Substitutions in a minibinder against 4-hydroxybenzoyl-CoA thioesterase

The target is a 4-hydroxybenzoyl-CoA thioesterase from Thermodesulfobacteriota. The site considered here consists of an exposed beta strand, a neighboring helix and the loops around them.

Target sequence: MEQKKYLRVRYVETDAQGIVHHATYPVWFEEGRSDFLRKIEMPYSQWEQCGYFASVVDLSIRYVKPAYYEDELQIITILERYNKRFVEFKYKVFNEEENLLAHGHTKHLIVDTDGQPYVMNDTFFQQLKSKVSEQ

Starting binder, 86 residues: GRVRRRFRQEGADIEVTIDYDRRGRITEIAIQVISDGRDARGRKRPAPRLTFDINVRDPSRAQRNPDRFIRVDVRQMLDFVRRYRQ

All structures and outcomes below come from a model that predicts structure, and the real proteins may behave differently. In the starting design, the binder's fourth strand pairs with the target strand from Val57 to Tyr63, while the binder's helix lies against the target helix bearing His22, Ala23 and Pro26. Each mutant is made from the best design so far and compared with it.

The first substitution, F52Q, replaces a ring on the binder's pairing strand that rests against target Ile61 and Tyr63. The mutant is a far poorer predicted binder. It cannot be placed reliably on the target, probably because a polar, flexible glutamine covers these hydrophobic side chains less well than phenylalanine does. Phe52 stays.

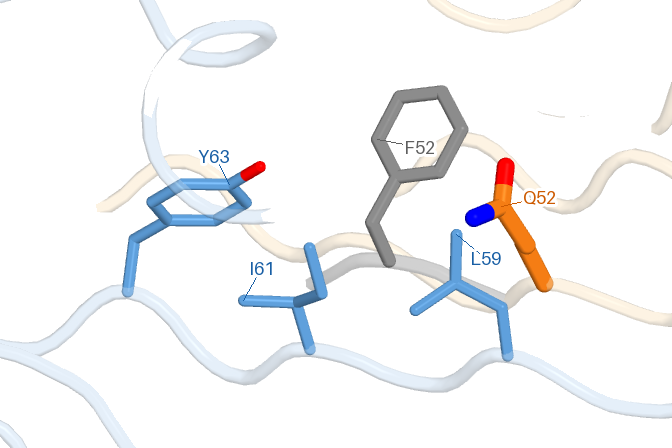
F52Q laid onto the earlier pose, with the old side chain in gray, the new one in orange, and target Leu59, Ile61 and Tyr63 in blue. In every panel, a dashed line is a polar contact in that particular model; the text counts only contacts that most of the models share.

At the end of the same strand, binder Asn55 pairs with the backbone of target Tyr63, and both touches target Val64 and hydrogen bonds to its backbone. N55W is predicted to be strongly deleterious. The binder adopts a different pose, in which the tryptophan has no steady partner. This position seems to suit a small polar side chain, and asparagine is retained.

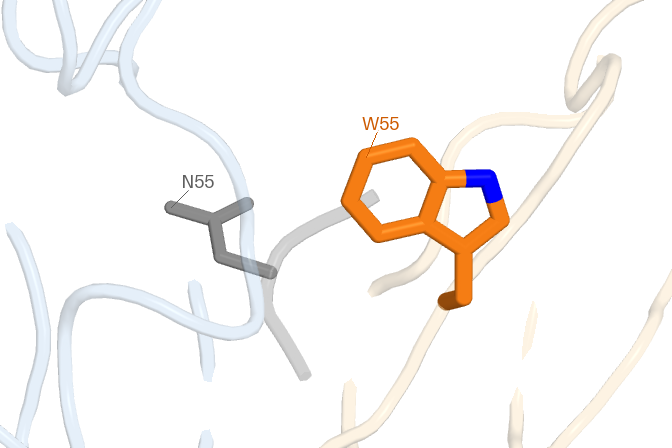
N55W, with the old binder laid onto the new pose and no target residue near enough to draw.

P48I alters the other end of the strand, where the proline sits against target Val57. This mutant is a better predicted binder. Isoleucine only grazes target Val56 and Val57, and binder Gln86 loses a hydrogen bond to target His108, so the contacts do not explain the gain. Perhaps a beta-branched residue supports the strand better than proline. P48I is carried forward.

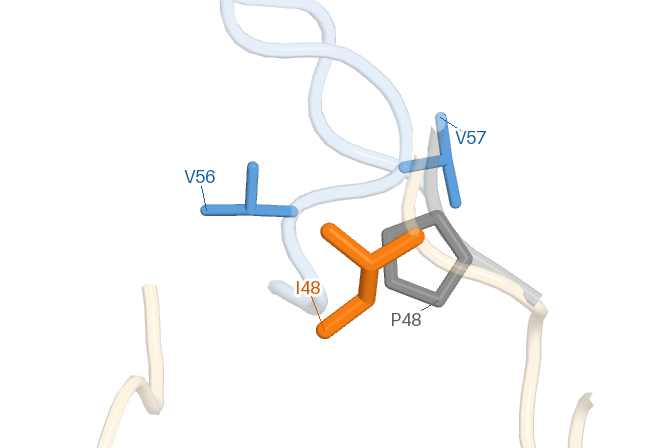
P48I beside target Val56 and Val57.

On the binder helix, Y84L replaces a tyrosine that hydrogen bonds to target Arg33 and contacts target Val56. The substitution is predicted to be neutral. Leucine keeps the nonpolar contact, while binder Arg85 and Gln86 gain hydrogen bonds to target Tyr44 and Ser34, respectively, which may offset the missing hydroxyl. The design keeps Tyr84.

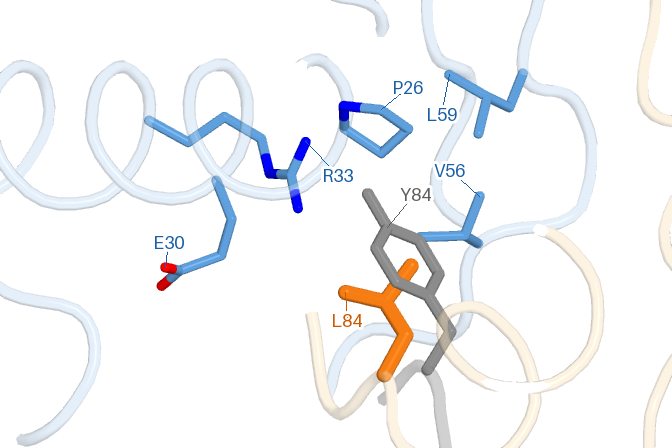
Y84L among target Pro26, Glu30, Arg33, Val56 and Leu59.

Binder Arg45, in the loop before the pairing strand, hydrogen bonds to the backbone of target Asp114 and lies against target Gly115. R45A gives a comparable predicted binder and is not adopted. Alanine makes no lasting contact, which suggests that the arginine's interactions contribute little.

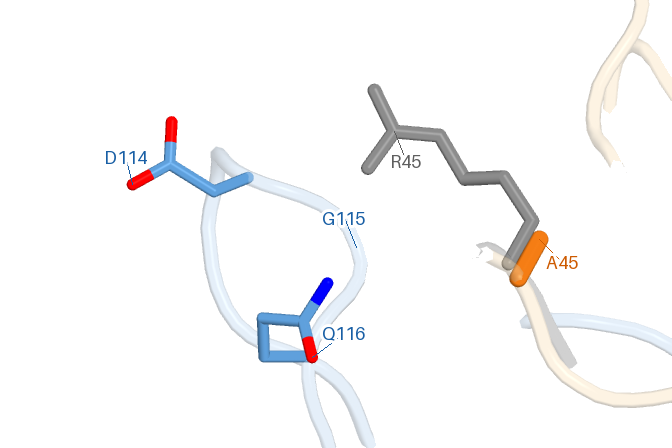
R45A near target Asp114, Gly115 and Gln116.

L50R changes a strand leucine that nestles against target Leu59. It is predicted to be highly deleterious, and no dependable pose emerges. The likely cause is that a charged group now occupies a hydrophobic part of the interface, where shedding its water is costly. Leu50 is kept.

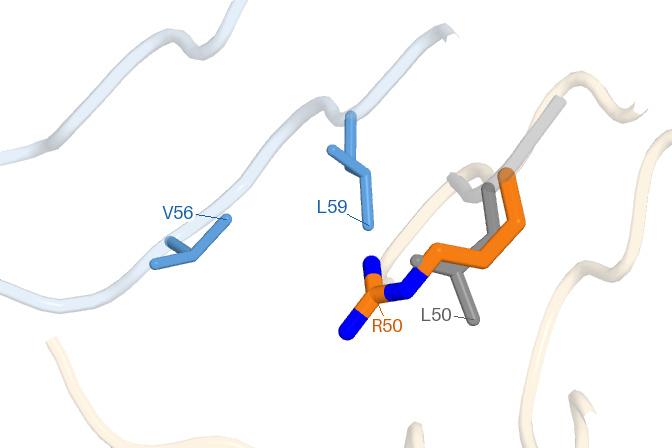
L50R with target Val56 and Leu59.

I48W returns to the isoleucine that lightly brushes target Val56 and Val57. The result is a poorer predicted binder, although tryptophan makes fuller contact with Val57. Proline also touches that valine more closely and fares worse, so fit within the strand may matter more here than contact. Ile48 remains.

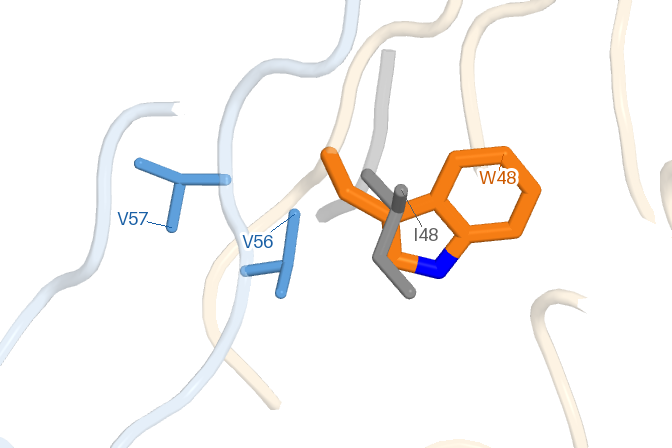
I48W beside target Val56 and Val57.

Just before the strand, binder Ala47 makes only glancing contact with target Val57. A47W is a much poorer predicted binder, with no trustworthy placement on the target. There may be too little room for an indole ring where the loop leads into the strand, and the alanine stays.

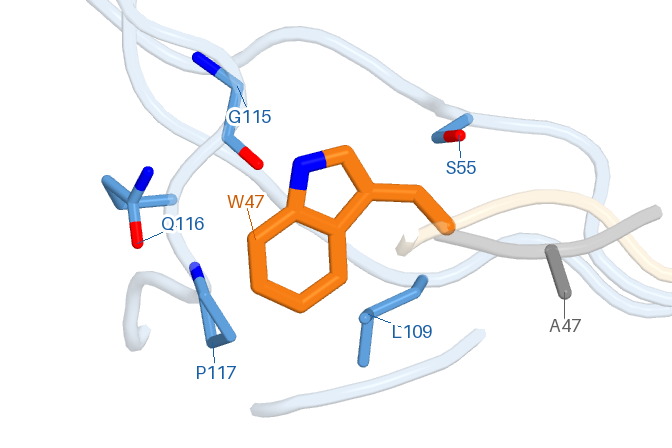
A47W with target Ser55, Leu109, Gly115, Gln116 and Pro117.

F69R replaces a phenylalanine on the binder helix that just reaches target His22. It is predicted to be deleterious. Arginine touches the histidine just as lightly, and binder Arg45 gains a hydrogen bond to target Ser55, so the contacts offer no explanation. Phe69, which is retained, may help support the binder's own fold.

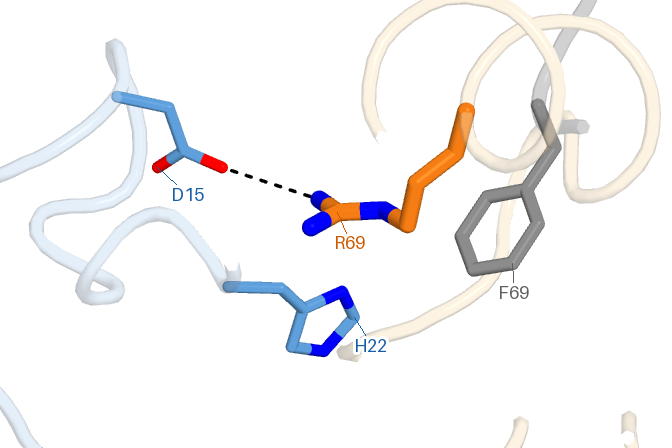
F69R near target Asp15 and His22.

Binder Asp53 pairs through its backbone with target Ile61 and Tyr63, while its side chain lies along target Arg62 and forms a salt bridge with it. D53Y is predicted to be beneficial. Tyrosine gives up the salt bridge but keeps the other contacts, and its ring may offer the arginine a broader surface. Elsewhere, binder Arg61 and Gln76 gain hydrogen bonds to target Gln17 and His21, respectively, and binder Asn55 loses its bond to target Val64. The best design so far is now P48I+D53Y.

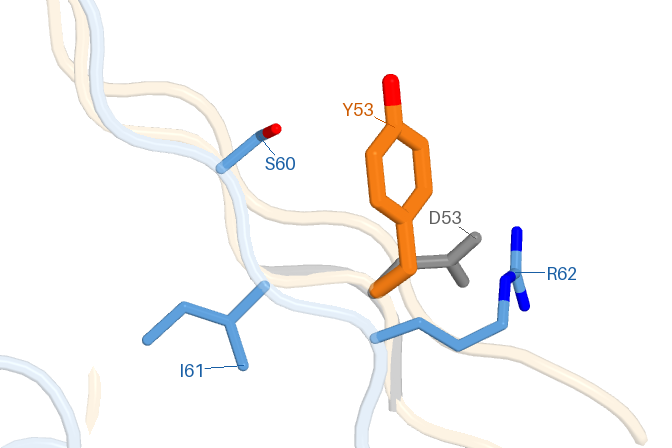
D53Y alongside target Ser60, Ile61 and Arg62.

V72R changes a valine on the binder helix that has no regular contact with the target. The predicted effect is neutral. Arginine reaches target Asp15 to form a salt bridge and also hydrogen bonds to target His21, but the cost of ordering and desolvating it may cancel these gains. Val72 stays.

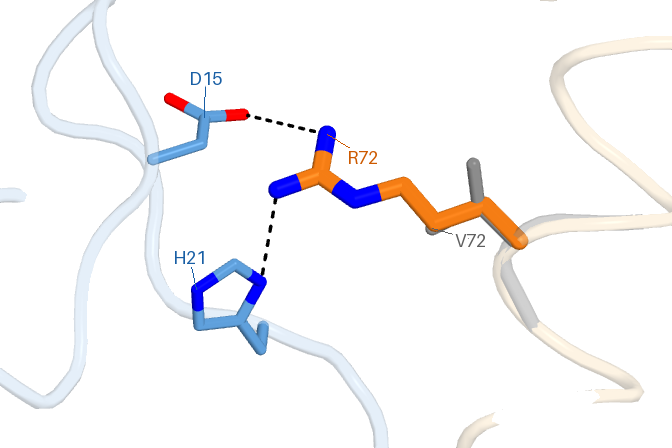
V72R with target Asp15 and His21.

R45K keeps the positive charge of the loop arginine that meets target Asp114 and Gly115. The mutant is neither a better nor a poorer predicted binder, and is set aside. Like alanine, lysine holds no steady contact, again implying that this side chain is dispensable.

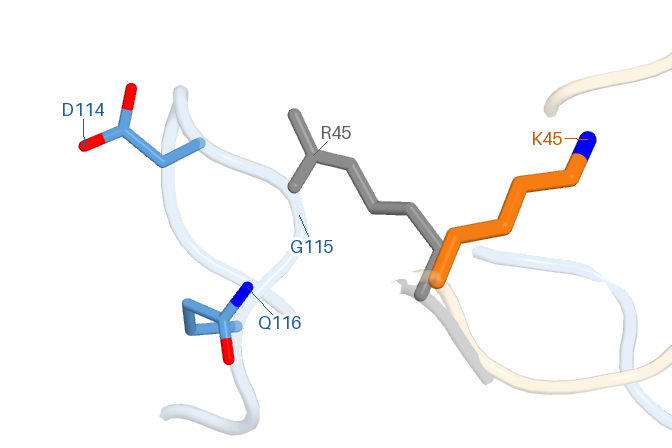
R45K near target Asp114, Gly115 and Gln116.

In the loop after the pairing strand, binder Arg61 forms a salt bridge with target Asp15, and touches and hydrogen bonds to target Gln17. R61Q is predicted to be neutral. Glutamine preserves only the hydrogen bond, so the salt bridge appears to be worth little. The arginine is left in place.

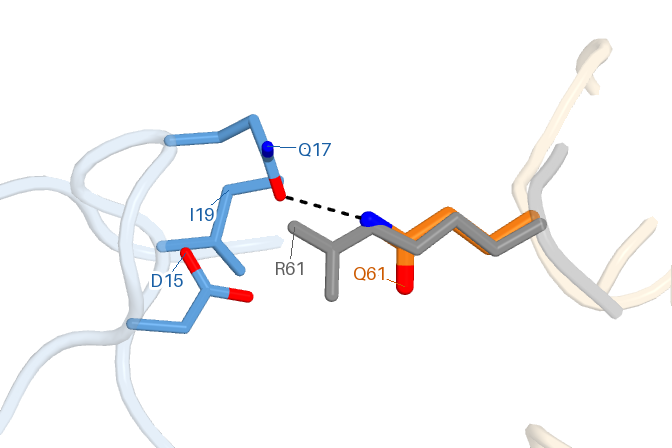
R61Q with target Asp15, Gln17 and Ile19.

F80L puts a smaller hydrophobic residue on the binder helix, where phenylalanine contacts target Pro26 and Leu59. This is a better predicted binder. Leucine touches only the proline; meanwhile binder Arg43 gains a salt bridge to target Asp114, and binder Phe69 loses contact with target His22. The smaller side chain may let the binder settle more comfortably. P48I+D53Y+F80L becomes the best design so far.

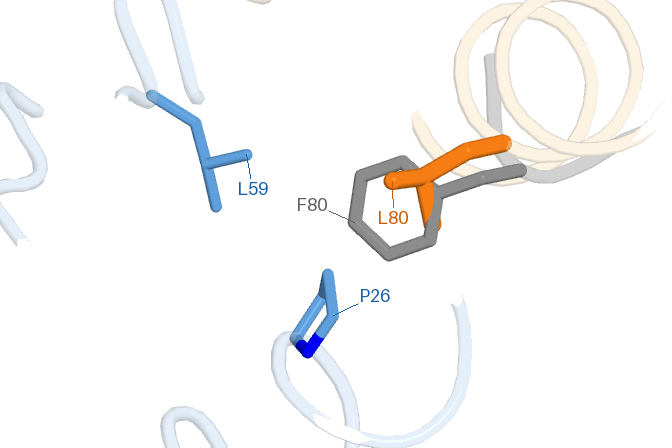
F80L beside target Pro26 and Leu59.

I48P restores the starting residue in this new background, where isoleucine still skims target Val56 and Val57. It is predicted to be strongly deleterious. Proline again presses against Val57, and binder Met77 meets target His22 and Ala23, but binder Arg43 and Lys44 lose their links to target Asp114 and Gln116. Proline has a constrained backbone and no amide hydrogen, so it plausibly distorts the start of the strand. Ile48 is kept.

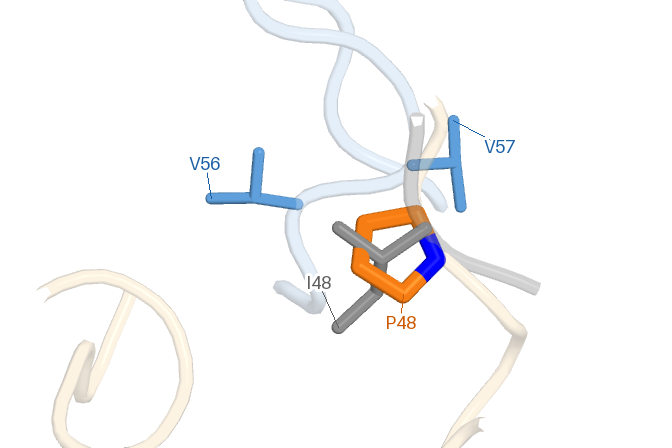
I48P beside target Val56 and Val57.

S60E introduces a negative charge at a binder loop serine with no consistent target contact. The mutant is a far poorer predicted binder and is discarded. Glutamate finds no partner either. As with I48P, binder Arg43 and Lys44 lose contacts and Met77 gains them, while binder Gln86 adds a hydrogen bond to target Glu30. The effect is presumably indirect, perhaps through the shape of the loop.

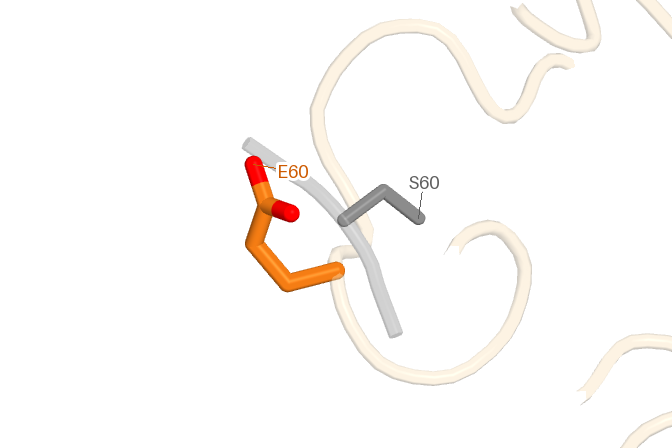
S60E, with no target residue close enough to draw.

V72R is next made in the design containing F80L, where the valine still lacks a steady target partner. It is again predicted to be neutral and is not kept. Arginine forms its salt bridge with target Asp15, binder Arg83 forms another with target Glu30, and binder Phe69 regains contact with target His22. Extra charge pairs seem to add little here.

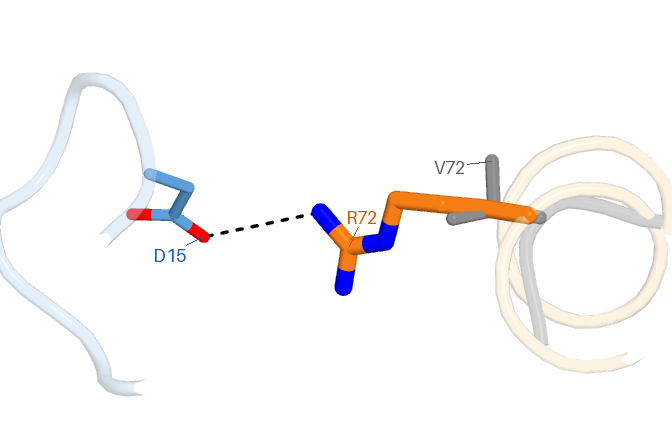
V72R with target Asp15.

P59D replaces a binder loop proline that makes no sustained contact with the target. The mutant is an equivalent predicted binder, and Pro59 stays. Aspartate is also unengaged, while binder Phe69 and Tyr84 pick up target His22 and Pro26, respectively. The links from binder Arg43 and Lys44 to target Asp114 and Gln116 disappear here too, so their loss alone is unlikely to explain the results of I48P and S60E.

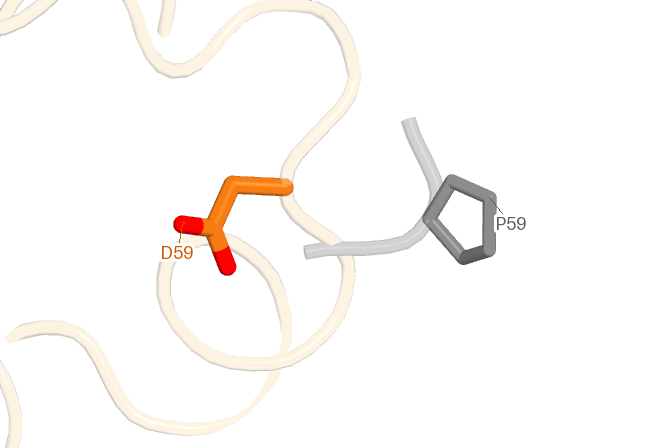
P59D, with the old binder laid onto the new pose and no target residue near enough to draw.

R85L alters the end of the binder helix, where the arginine has no stable target contact in the best design so far. The substitution is predicted to be severely deleterious. Leucine settles against target Pro26 and Glu30, binder Met77 meets target His22 and Ala23, and binder Arg43 and Lys44 lose their links to target Asp114 and Gln116. The new hydrophobic contact may draw the helix into a less favorable position. Arg85 is retained.

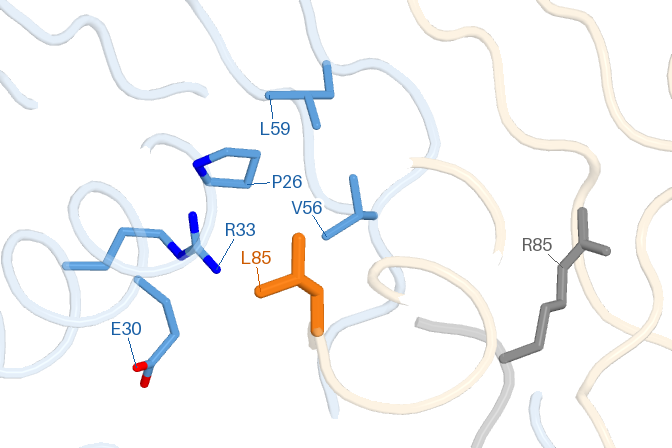
R85L, with the old binder laid onto the new pose, among target Pro26, Glu30, Arg33, Val56 and Leu59.

The best design overall is P48I+D53Y+F80L. It is a far better predicted binder than the starting design, and its interface is modelled with confidence.

Final sequence: GRVRRRFRQEGADIEVTIDYDRRGRITEIAIQVISDGRDARGRKRPAIRLTFYINVRDPSRAQRNPDRFIRVDVRQMLDLVRRYRQ

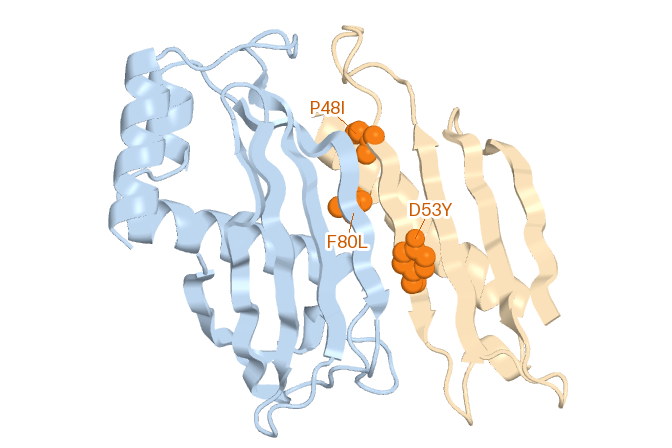
The whole final complex, with the target in pale blue, the binder in pale orange, and the side chains that differ from the start as orange spheres.

Against this target, the predictions favor a binder that extends the beta sheet, pairing the backbones of binder residues 49, 51, 53 and 55 with the target strand from Val57 to Tyr63. Between them, binder Leu50, Phe52 and Ile54 form a hydrophobic face over target Leu59, Ile61, Tyr63 and His22. The preferred strand begins with a beta-branched isoleucine at 48, presents an aromatic tyrosine at 53 to target Arg62, and ends with a small polar asparagine at 55. On the binder helix, leucine at 80 is favored over phenylalanine against target Pro26. Binder Asp73 and Gln76 hydrogen bond to target His22 and Ala23, although no mutant tests their importance.

The predictions disfavor charge or polarity at binder positions 50 and 52, tryptophan at 47, 48 or 55, and proline at 48. They also argue against S60E, F69R and R85L, even though the original residues make little or no contact. Binder positions 45, 59, 61, 72 and 84 tolerate the substitutions tried, and salt bridges to target Asp15 bring no clear predicted gain. What the predictions favor most is a well-formed pairing strand with its hydrophobic face intact, supported by a helix with a moderately sized nonpolar side chain against target Pro26.